Target, Streptomyces Tat pathway signal sequence domain protein: MRKFTRRAAVAAVAATAALGFSAASASATSAVTWTVTPGGAFSADAANPTLSVPNADLFCDSSSAAGTLKTGSGNAGAGLGSINNLTFSGCSLAGISFSVDVSSPLSINAESVDPNNPNRVIGTISGITASISDADGLCTASFAGPGGGNATVTGYFDNSTHQLVVNGGNLQATEADCLGLINAGDSATFNAAYDTDPAQTITAD

Starting antibody Fv, with heavy (HC) and light (LC) chains each numbered sequentially: VH: EVQLVESGGGLVQPGGSLRLSCATSGYTFNDYAIHWVRQAPGKGLEWVASIRFGSGVTNYNQRFKGRFTISLDKSKRTAYLQMNSLRAEDTAVYYCASESSLVLAYWGQGTLVTVSS VL: DIQMTQSPSSLSASVGDRVTITCRASQSLLRKRKNLLHWYQQKPGKAPKVLISYANKLESGVPSRFSGSGSGTDFTLTISSLQPEDFATYYCQHRNIQEFTFGQGTKVEIK

The predicted pose of the binder on its target:
């Protein structure tokens, strides 16, 4: 966080306000600051991540992320961390093996403490585009957000398990040639739970 | 290992109804489709219908649309084929099969349906 | 709808013979680089078993005497040296998301 923006505490609502979604709501949530312990460089692994579309589910054996989190107290929720490498292994759809490519860097954003579970921090991962393909040429597909822009996935960080959990968002298939299993315009839902290493804790100040 | 077990076959009069069951087990993921395929005595294989376990999307052979309905109980991992307005030509062994890579990789042993007065 | 025609409807052959079975589709089954055509074996009193997927891919556990060839509308299943356990009916099958079509079958009898 820049020295100048600290005192205003992100009342820089102008950008979001200028678009009419601003800022009023976002400023309220962005006034929350966060403490991350230990922060810094981390890795994270998920078992059995899943991408679901209306006609099929893509399953993987695992996913690995590497990135950084800001450390200490007083951090803005927006851009609290980044993912610089995100890989998927052992992926299949209807028994067809796939490779997955995902954009980098991705931003990790904290928004609020879950009012129904104080161990959970609600947030997003943003900056996402992805593509899948198979070696046999049966299926290719691309995923992005609405209108072809970057997508955002939603979920929470769980302080009791030290996991970054993803279970929602706005991913859509933008192009697909995939035997009708994936079609352009399909909504896609990513589900995964990433175990952080070293274990992370994210709390509201 | 994947297993499929059909049940519910038997003797029924023309115009009657029957519900077949296909119990599935041994899957560790929800990315499979269940199909019904029938075979009349001395005849070839005829695809009837399918349902995708995860999404619930159904597809039907047009010959049977309106008389046969496929459904799924996810908690029991069981597919059903409801057959109404049965005719003598519906007499067949009914197999359930599950799909992997768009191929019917696993099959049950079949259940016999006899439509006769 | 795609029609699938197998030939012959039946045949008799001796152990050790080379057997060929053909399947013709009413329209092309080629999609990109894969033919959406599969071969199944059904022994008497048993459920069908997949032998060959995508026209030419031998499935796990299937003896190497079985092979598939062809593209587009014309496909062939070959048994290079017929064995007594190959007495069965063989079906070709086309699959897309919304429909399945089986050929009428070819019965292979051992002399």
């Amino acid at each position: 966080m820049r020295k100048f923006t600290r005192r205003a505490a992100v009342a820089a609502v102008a950008a979001t306000a200028a678009l009419g979604f601003s800022a009023a709501s976002a400023s309220a949530t962005s006034a929350v600051t966060w403490t991350v312990t230990p922060g810094g460089a981390f890795s994270a692994d998920a078992a059995n991540p899943t991408l679901s579309v209306p006609n099929a589910d893509l399953f993987c054996d695992s996913s690995s992320a590497a990135g950084t989190l800001k450390t200490g107290s007083g951090n803005a929720g927006a851009g609290l961390g980044s993912i610089n490498n995100l890989t998927f292994s052992g992926c299949s759809l209807a028994g067809i093996s796939f490779s997955v490519d995902v954009s980098s860097p991705l931003s990790i954003n904290a928004e609020s403490v879950d009012p129904n579970n104080p161990n959970r921090v609600i947030g997003t991962i943003s900056g996402i585009t992805a593509s899948i393909s198979d070696a046999d040429g049966l299926c290719t597909a691309s995923f992005a957000g609405p209108g072809g822009g970057n997508a955002t996935v939603t979920g929470y960080f769980d302080n009791s398990t030290h996991q970054l959990v993803v279970n929602g968002g706005n991913l859509q298939a933008t192009e697909a040639d995939c035997l009708g299993l994936i079609n352009a315009g399909d909504s896609a839902t990513f589900n995964a739970a990433y175990d952080t290493d070293p274990a992370q804790t994210i709390t509201a100040d | 290992e994947v297993q499929l077990v059909e049940s519910g076959g038997g003797l029924v009069q023309p115009g009657g109804s029957l519900r077949l069951s296909c119990a599935t087990s041994g899957y560790t993921f929800n990315d499979y489709a269940i199909h019904w395929v029938r075979q009349a005595p001395g005849k070839g294989l005829e695809w009837v219908a399918s349902i995708r376990f995860g999404s619930g999307v159904t597809n039907y052979n047009q010959r049977f649309k309106g008389r046969f309905t496929i459904s799924l109980d996810k908690s029991k991992r069981t597919a059903y084929l409801q057959m109404n307005s049965l005719r003598a030509e519906d007499t067949a062994v009914y197999y359930c099969a599950s799909e992997s890579s768009l191929v019917l990789a696993y099959w049950g042993q079949g259940t016999l349906v006899t439509v006769s007065s | 709808d795609i029609q699938m025609t197998q030939s012959p409807s039946s045949l008799s052959a001796s152990v050790g013979d080379r057997v060929t079975i053909t399947c013709r589709a009413s329209q092309s089954l080629l999609r990109k680089r894969k033919n959406l055509l599969h071969w199944y074996q059904q022994k008497p009193g048993k459920a069908p078993k997949v032998l060959i997927s995508y026209a030419n891919k031998l499935e796990s556990g299937v003896p190497s005497r079985f092979s598939g060839s062809g593209s587009g509308t014309d496909f062939t299943l070959t048994i290079s040296s017929l064995q007594p356990e190959d007495f069965a009916t063989y079906y070709c099958q086309h699959r897309n998301i919304q429909e399945f079509t089986f050929g009428q079958g070819t019965k292979v009898e051992i002399k």

All structures and binding effects described here are computed predictions, not experimental measurements.

## Candidate 1

Checked in silico, HC S100T + LC K32Y looks like a downgrade from the starting design, the first incumbent. LC K32 in CDR-L1 forms a salt bridge with target D177, whereas HC S100 only grazes target A94 and G95. The variant cannot be placed reliably. Losing the positive charge is a plausible cause, although the two swaps are not separated.

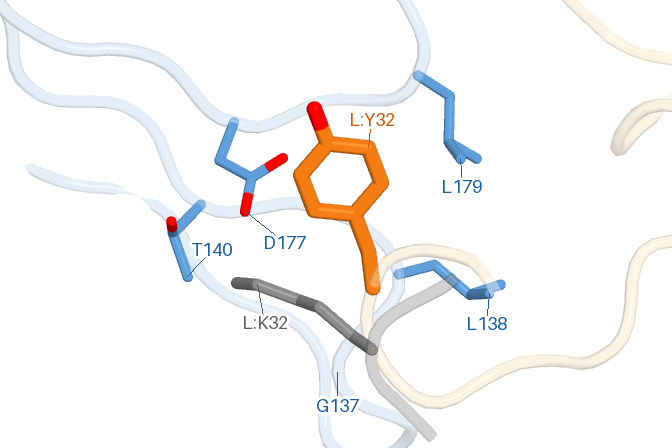
LC K32Y overlaid on the incumbent's pose near target L138 and D177, with the old side chain gray, the new one orange and target residues blue. In every panel, a dashed line is a polar contact in that particular model; the text follows the consensus of the predictions, so the two can differ.

## Candidate 2

The HC N30M + HC D31H variant is predicted to bind the target worse. In CDR-H1, HC D31 rests against target F59 and hydrogen-bonds to the backbone of target A94, while HC N30 makes only marginal contact. No dependable pose emerges, so disruption of the aspartate's contacts remains an inference.

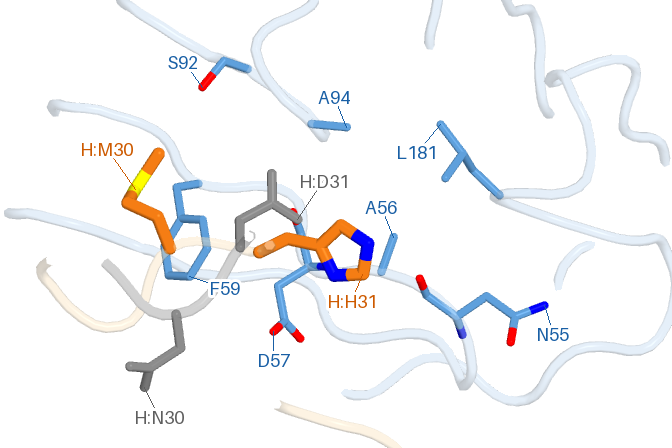
HC N30M + HC D31H overlaid on the incumbent's pose near target D57, F59 and A94.

## Candidate 3

After HC R52G, the binder is expected to hold the target more loosely than the incumbent does. HC R52 in CDR-H2 donates a hydrogen bond to the backbone of target N55. Glycine has no side chain to supply it and may also loosen the loop, though the new geometry is uncertain.

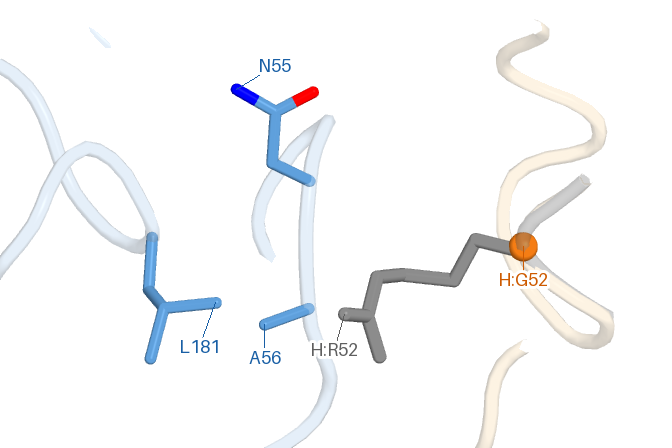
HC R52G overlaid on the incumbent's pose near target N55, A56 and L181.

## Candidate 4

In the HC F29W + HC D31H variant, predicted recognition of the target is poorer. HC F29 has no persistent target contact in the incumbent, and the variant's placement is unresolved. A second setback involving HC D31H suggests that the aspartate matters, but the bulky tryptophan could itself distort CDR-H1.

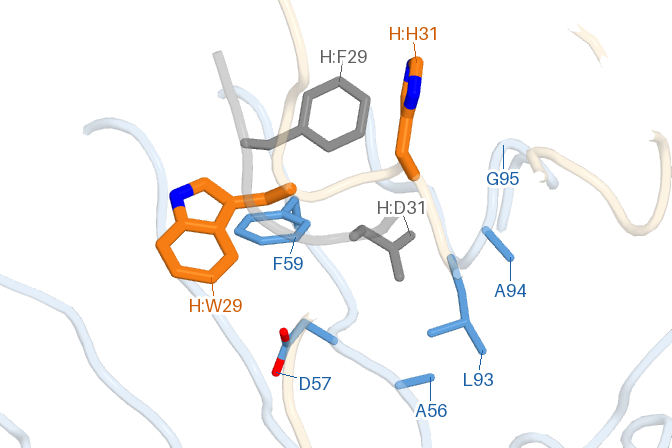
HC F29W + HC D31H overlaid on the incumbent's pose near target F59, A94 and G95.

## Candidate 5

Versus the incumbent, LC K32N is predicted to be the weaker binder. Asparagine is shorter than lysine and neutral, so it cannot keep the salt bridge to target D177. Although no trustworthy pose is available, this single swap supports a preference for positive charge here.

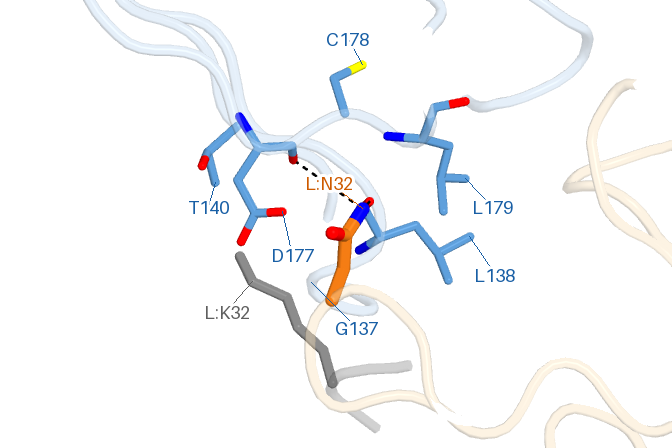
LC K32N near target G137, L138 and D177.

## Candidate 6

In silico, HC S55K looks like a large upgrade and becomes the incumbent. The CDR-H2 serine only brushes target P54 and N55. Lysine lies along target P54, N55 and A56, hydrogen-bonds to target S52 and forms a salt bridge with target D57. Its length and charge probably both help, covering the surface while delivering an amine to polar partners.

Elsewhere, HC V57 gains contact with target N55, while packing is lost between LC K32 and target D177 and between LC I97 and target G180.

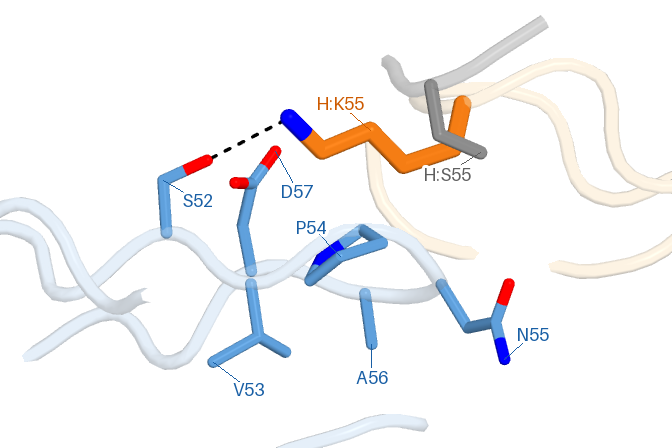
HC S55K beside the target segment from S52 to D57.

## Candidate 7

The LC R31Y + LC K32R variant is computed to bind the target better and is carried forward with HC S55K. LC Y31 trades the arginine's salt bridge to target D177 for a hydrogen bond, still leans on target L179, and bonds to the backbone of target C178 and L179. LC R32 preserves its position's bridge to target D177, adding a hydrogen bond to the target G137 backbone and packing against target L138 and D177.

LC K34 loses a salt bridge to target D136, but LC I97 regains target G180 and HC K55 bonds to the target V53 backbone. One cation with a hydrogen-bonding aromatic neighbour may suit this patch better than two cations, though neither swap can be credited alone.

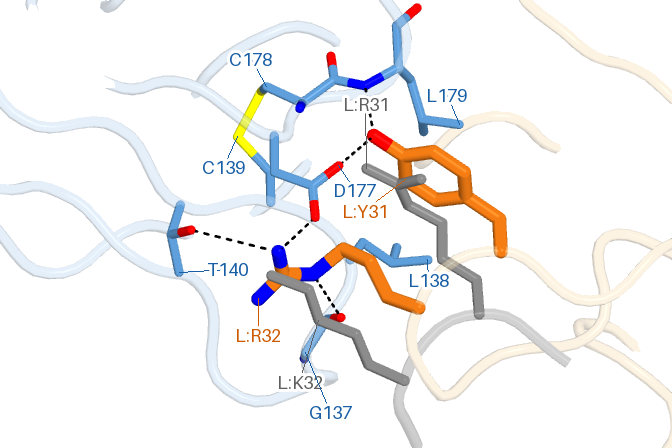
LC R31Y + LC K32R near target G137, L138, D177 and L179.

## Candidate 8

After HC L102P, the modelled binder holds the target far more loosely than the incumbent does. HC L102 in CDR-H3 makes a hydrophobic contact with target L179, and the variant has no reliable pose. Proline shortens the side chain's reach and restricts the backbone, so lost packing and a misshapen loop are both possible causes.

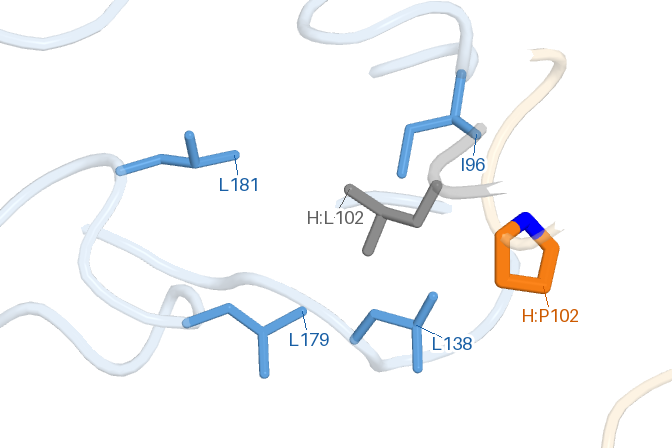
HC L102P near target I96, L138, L179 and L181.

## Candidate 9

In the LC R32D + LC Y54V variant, computed recognition is far poorer. In the incumbent, LC R32 pairs with target D177 and LC Y54 in CDR-L2 lies against target L138. The new arrangement is uncertain, but aspartate would probably repel the target's carboxylate, and valine may be too short to replace the ring.

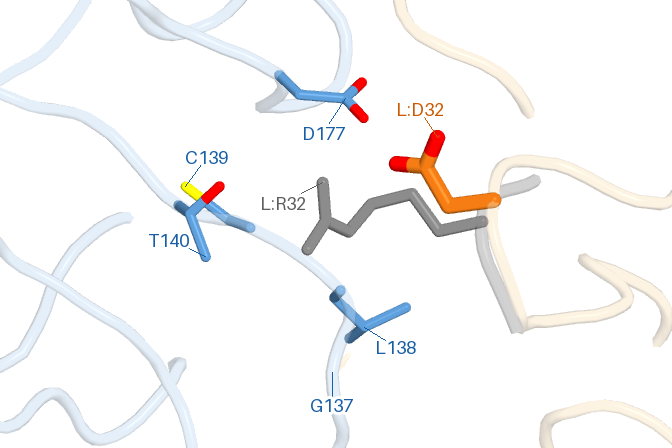
LC R32D overlaid on the incumbent's pose near target G137, L138 and D177.

## Candidate 10

Versus the incumbent, HC S101I + LC R33M is predicted to be much the weaker binder. HC I101 keeps the main-chain bond to target A94 and adds contact with target I96, L138 and L179, but forfeits the serine's hydrogen bond to the target G95 backbone. HC K55 also loses its bond to target S52.

The added hydrophobic contact apparently fails to replace a close polar fit. Neither residue at LC position 33 steadily touches the target, although an indirect effect of removing that charge remains possible.

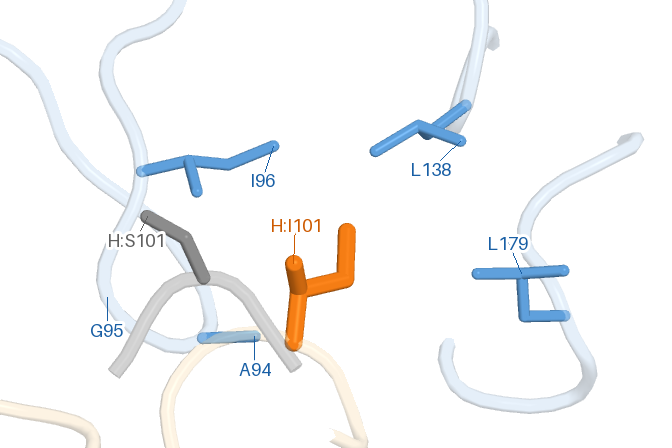
HC S101I among target A94, G95, I96, L138 and L179.

## Candidate 11

Evaluated in silico, HC V57A + LC Y54H looks like a downgrade. Alanine gives up the valine's faint contact with target N55, and histidine scarcely reaches target L138, where the tyrosine packs. Hydrogen bonds from HC K55 to target S52 and HC S101 to target A94 also disappear, suggesting that the smaller side chains unsettle the wider interface.

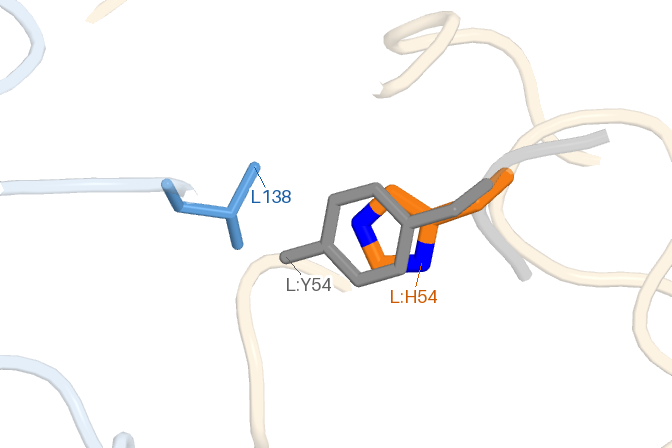
LC Y54H beside target L138.

## Candidate 12

The HC G54S + LC K57R variant is predicted to bind better and becomes the incumbent. Where glycine merely skims target D57, HC S54 hydrogen-bonds to it and sits against both it and target F59. LC R57 forms a salt bridge with target D136, whereas the lysine has no stable contact, perhaps because arginine reaches farther. Either swap or both may account for the gain.

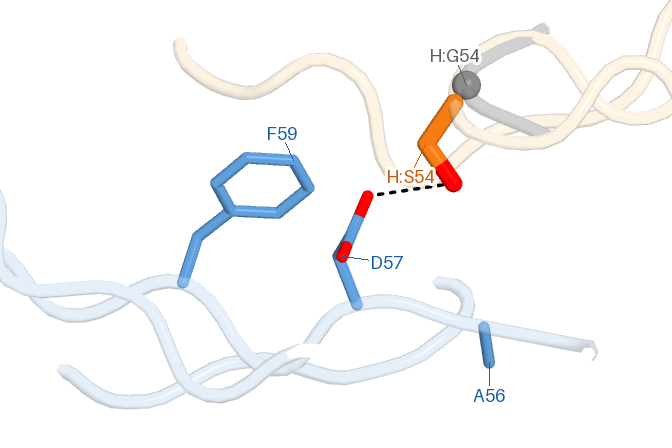
HC G54S near target A56, D57 and F59.

## Candidate 13

After HC R52L + LC I97V, the binder's predicted hold is looser than the incumbent's. HC R52 now only lightly touches target N55, A94 and L181, and leucine instead settles against target A56. In CDR-L3, LC V97 retains target L179 but exchanges target G180 for L181. HC F29 loses the contacts it makes in the incumbent with target F59, C60 and D61. The local changes do not clearly explain the decline.

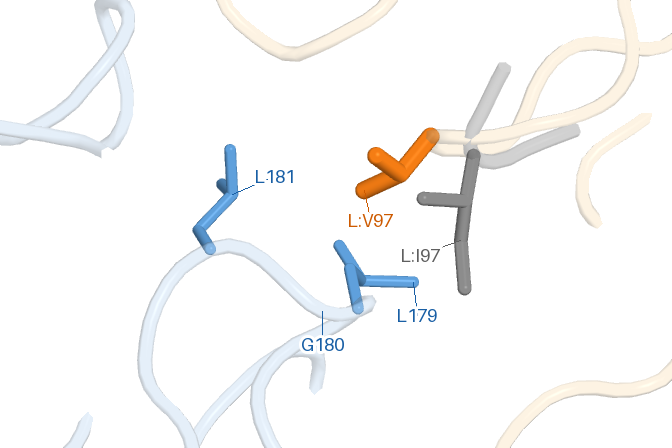
LC I97V near target L179, G180 and L181.

## Candidate 14

In the HC R52L + HC S101H variant, modelled recognition is poorer. HC L52 meets target A56 and A94. HC H101 touches target I96 and makes a main-chain bond to target G95, replacing the serine's bonds to target A94 and G95. HC F29 again leaves its patch. Histidine may fit this loop less well, but the recurring HC R52L could also be responsible.

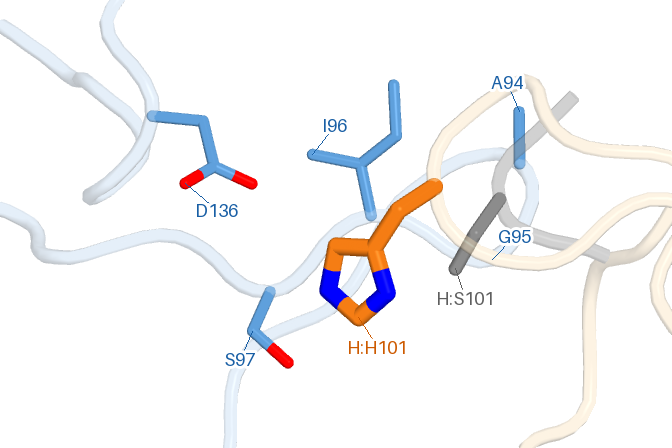
HC S101H near target A94, G95 and I96.

## Candidate 15

Versus the incumbent, LC I97V is predicted to be about as good a binder and is not adopted. Valine contacts target L179 and G180 just as isoleucine does, so the extra carbon seems dispensable. This points to HC R52L as the likely liability in candidate 13, despite the arginine's sparse contacts.

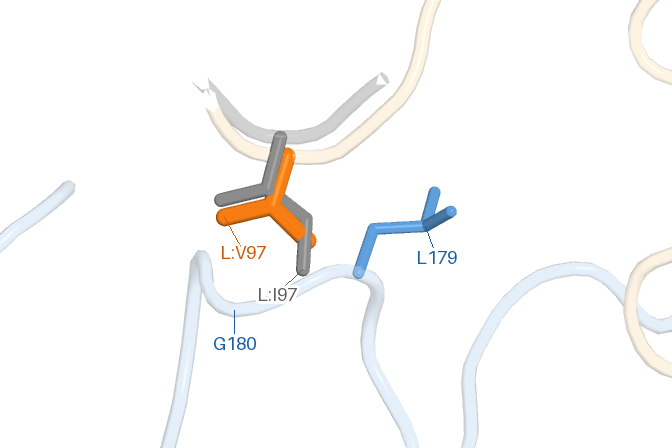
LC I97V beside target L179 and G180.

## Candidate 16

Checked in silico, HC N30R + HC V57I looks like a wash, and the incumbent stays. HC R30 keeps contact with target F59 and adds a hydrogen bond to target N48, while HC I57 sits more firmly on target N55 than valine does. HC F29 loses target F59, C60 and D61 and gains target G95. Gains and losses may cancel, or these contacts may contribute little.

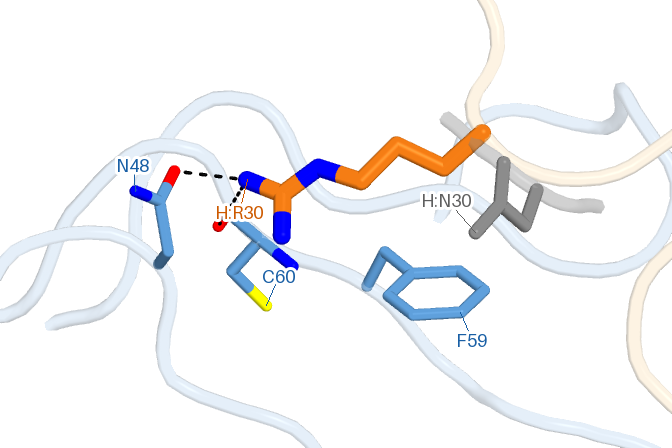
HC N30R near target N48, F59 and C60.

## Candidate 17

The HC N30R + HC A33I variant is expected to bind the target worse. HC R30 again reaches target N48, and HC I33 meets target A94, where alanine has no lasting contact. HC F29 shifts as in candidate 16, so that shift alone cannot explain the decline. The comparison casts suspicion on the extra bulk of HC A33I, without isolating it.

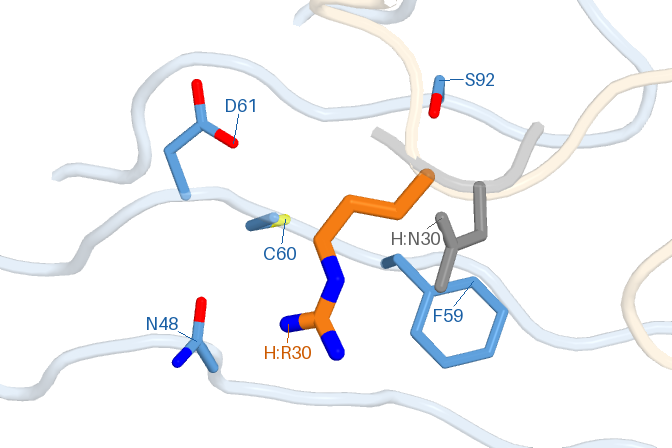
HC N30R near target N48, F59 and S92, with the incumbent overlaid on the variant's pose.

## Final design

The best design is candidate 12, predicted to bind far better than the start: VH: EVQLVESGGGLVQPGGSLRLSCATSGYTFNDYAIHWVRQAPGKGLEWVASIRFSKGVTNYNQRFKGRFTISLDKSKRTAYLQMNSLRAEDTAVYYCASESSLVLAYWGQGTLVTVSS VL: DIQMTQSPSSLSASVGDRVTITCRASQSLLYRRKNLLHWYQQKPGKAPKVLISYANRLESGVPSRFSGSGSGTDFTLTISSLQPEDFATYYCQHRNIQEFTFGQGTKVEIK

It carries HC G54S + HC S55K + LC R31Y + LC K32R + LC K57R, and its interface is modelled with confidence.

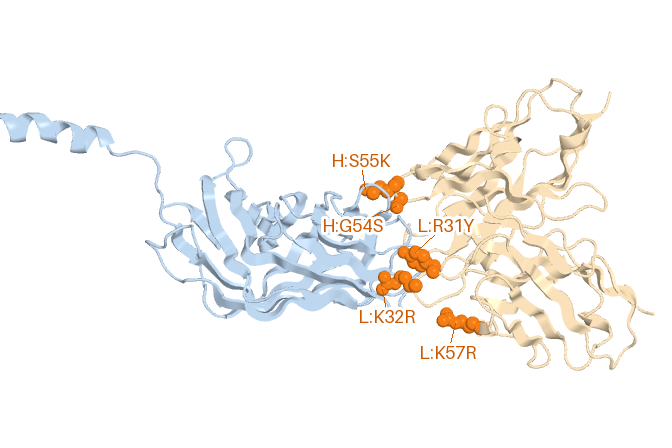
The final complex, with the target pale blue, the binder pale orange and side chains that differ from the start as orange spheres.

## What the target asks of a binder

The predictions favor long, positively charged side chains facing the target's aspartates. HC K55 at target D57 is the clearest case, joined by LC R32 at target D177 and, with less direct evidence, LC R57 at target D136. The neutral neighbours HC S54 and LC Y31 add hydrogen bonds to target D57 and D177, respectively.

At the target's A94–G95 loop, they favor small polar residues that bond to the backbone, namely HC S101 and HC D31, with CDR-H1 also covering target F59. The target's leucines call for nonpolar or aromatic partners: LC Y54 at target L138, and HC L102, LC Y31 and either isoleucine or valine at LC position 97 at target L179.

The predictions argue against removing the charge at LC position 32, replacing HC R52 with glycine or leucine, and putting proline at HC position 102. On the evidence of paired swaps only, they also disfavor histidine at HC position 31, bulk at HC positions 33 and 101, and smaller residues at LC position 54. Extra contacts alone do not ensure better predicted binding, particularly when they displace existing hydrogen bonds.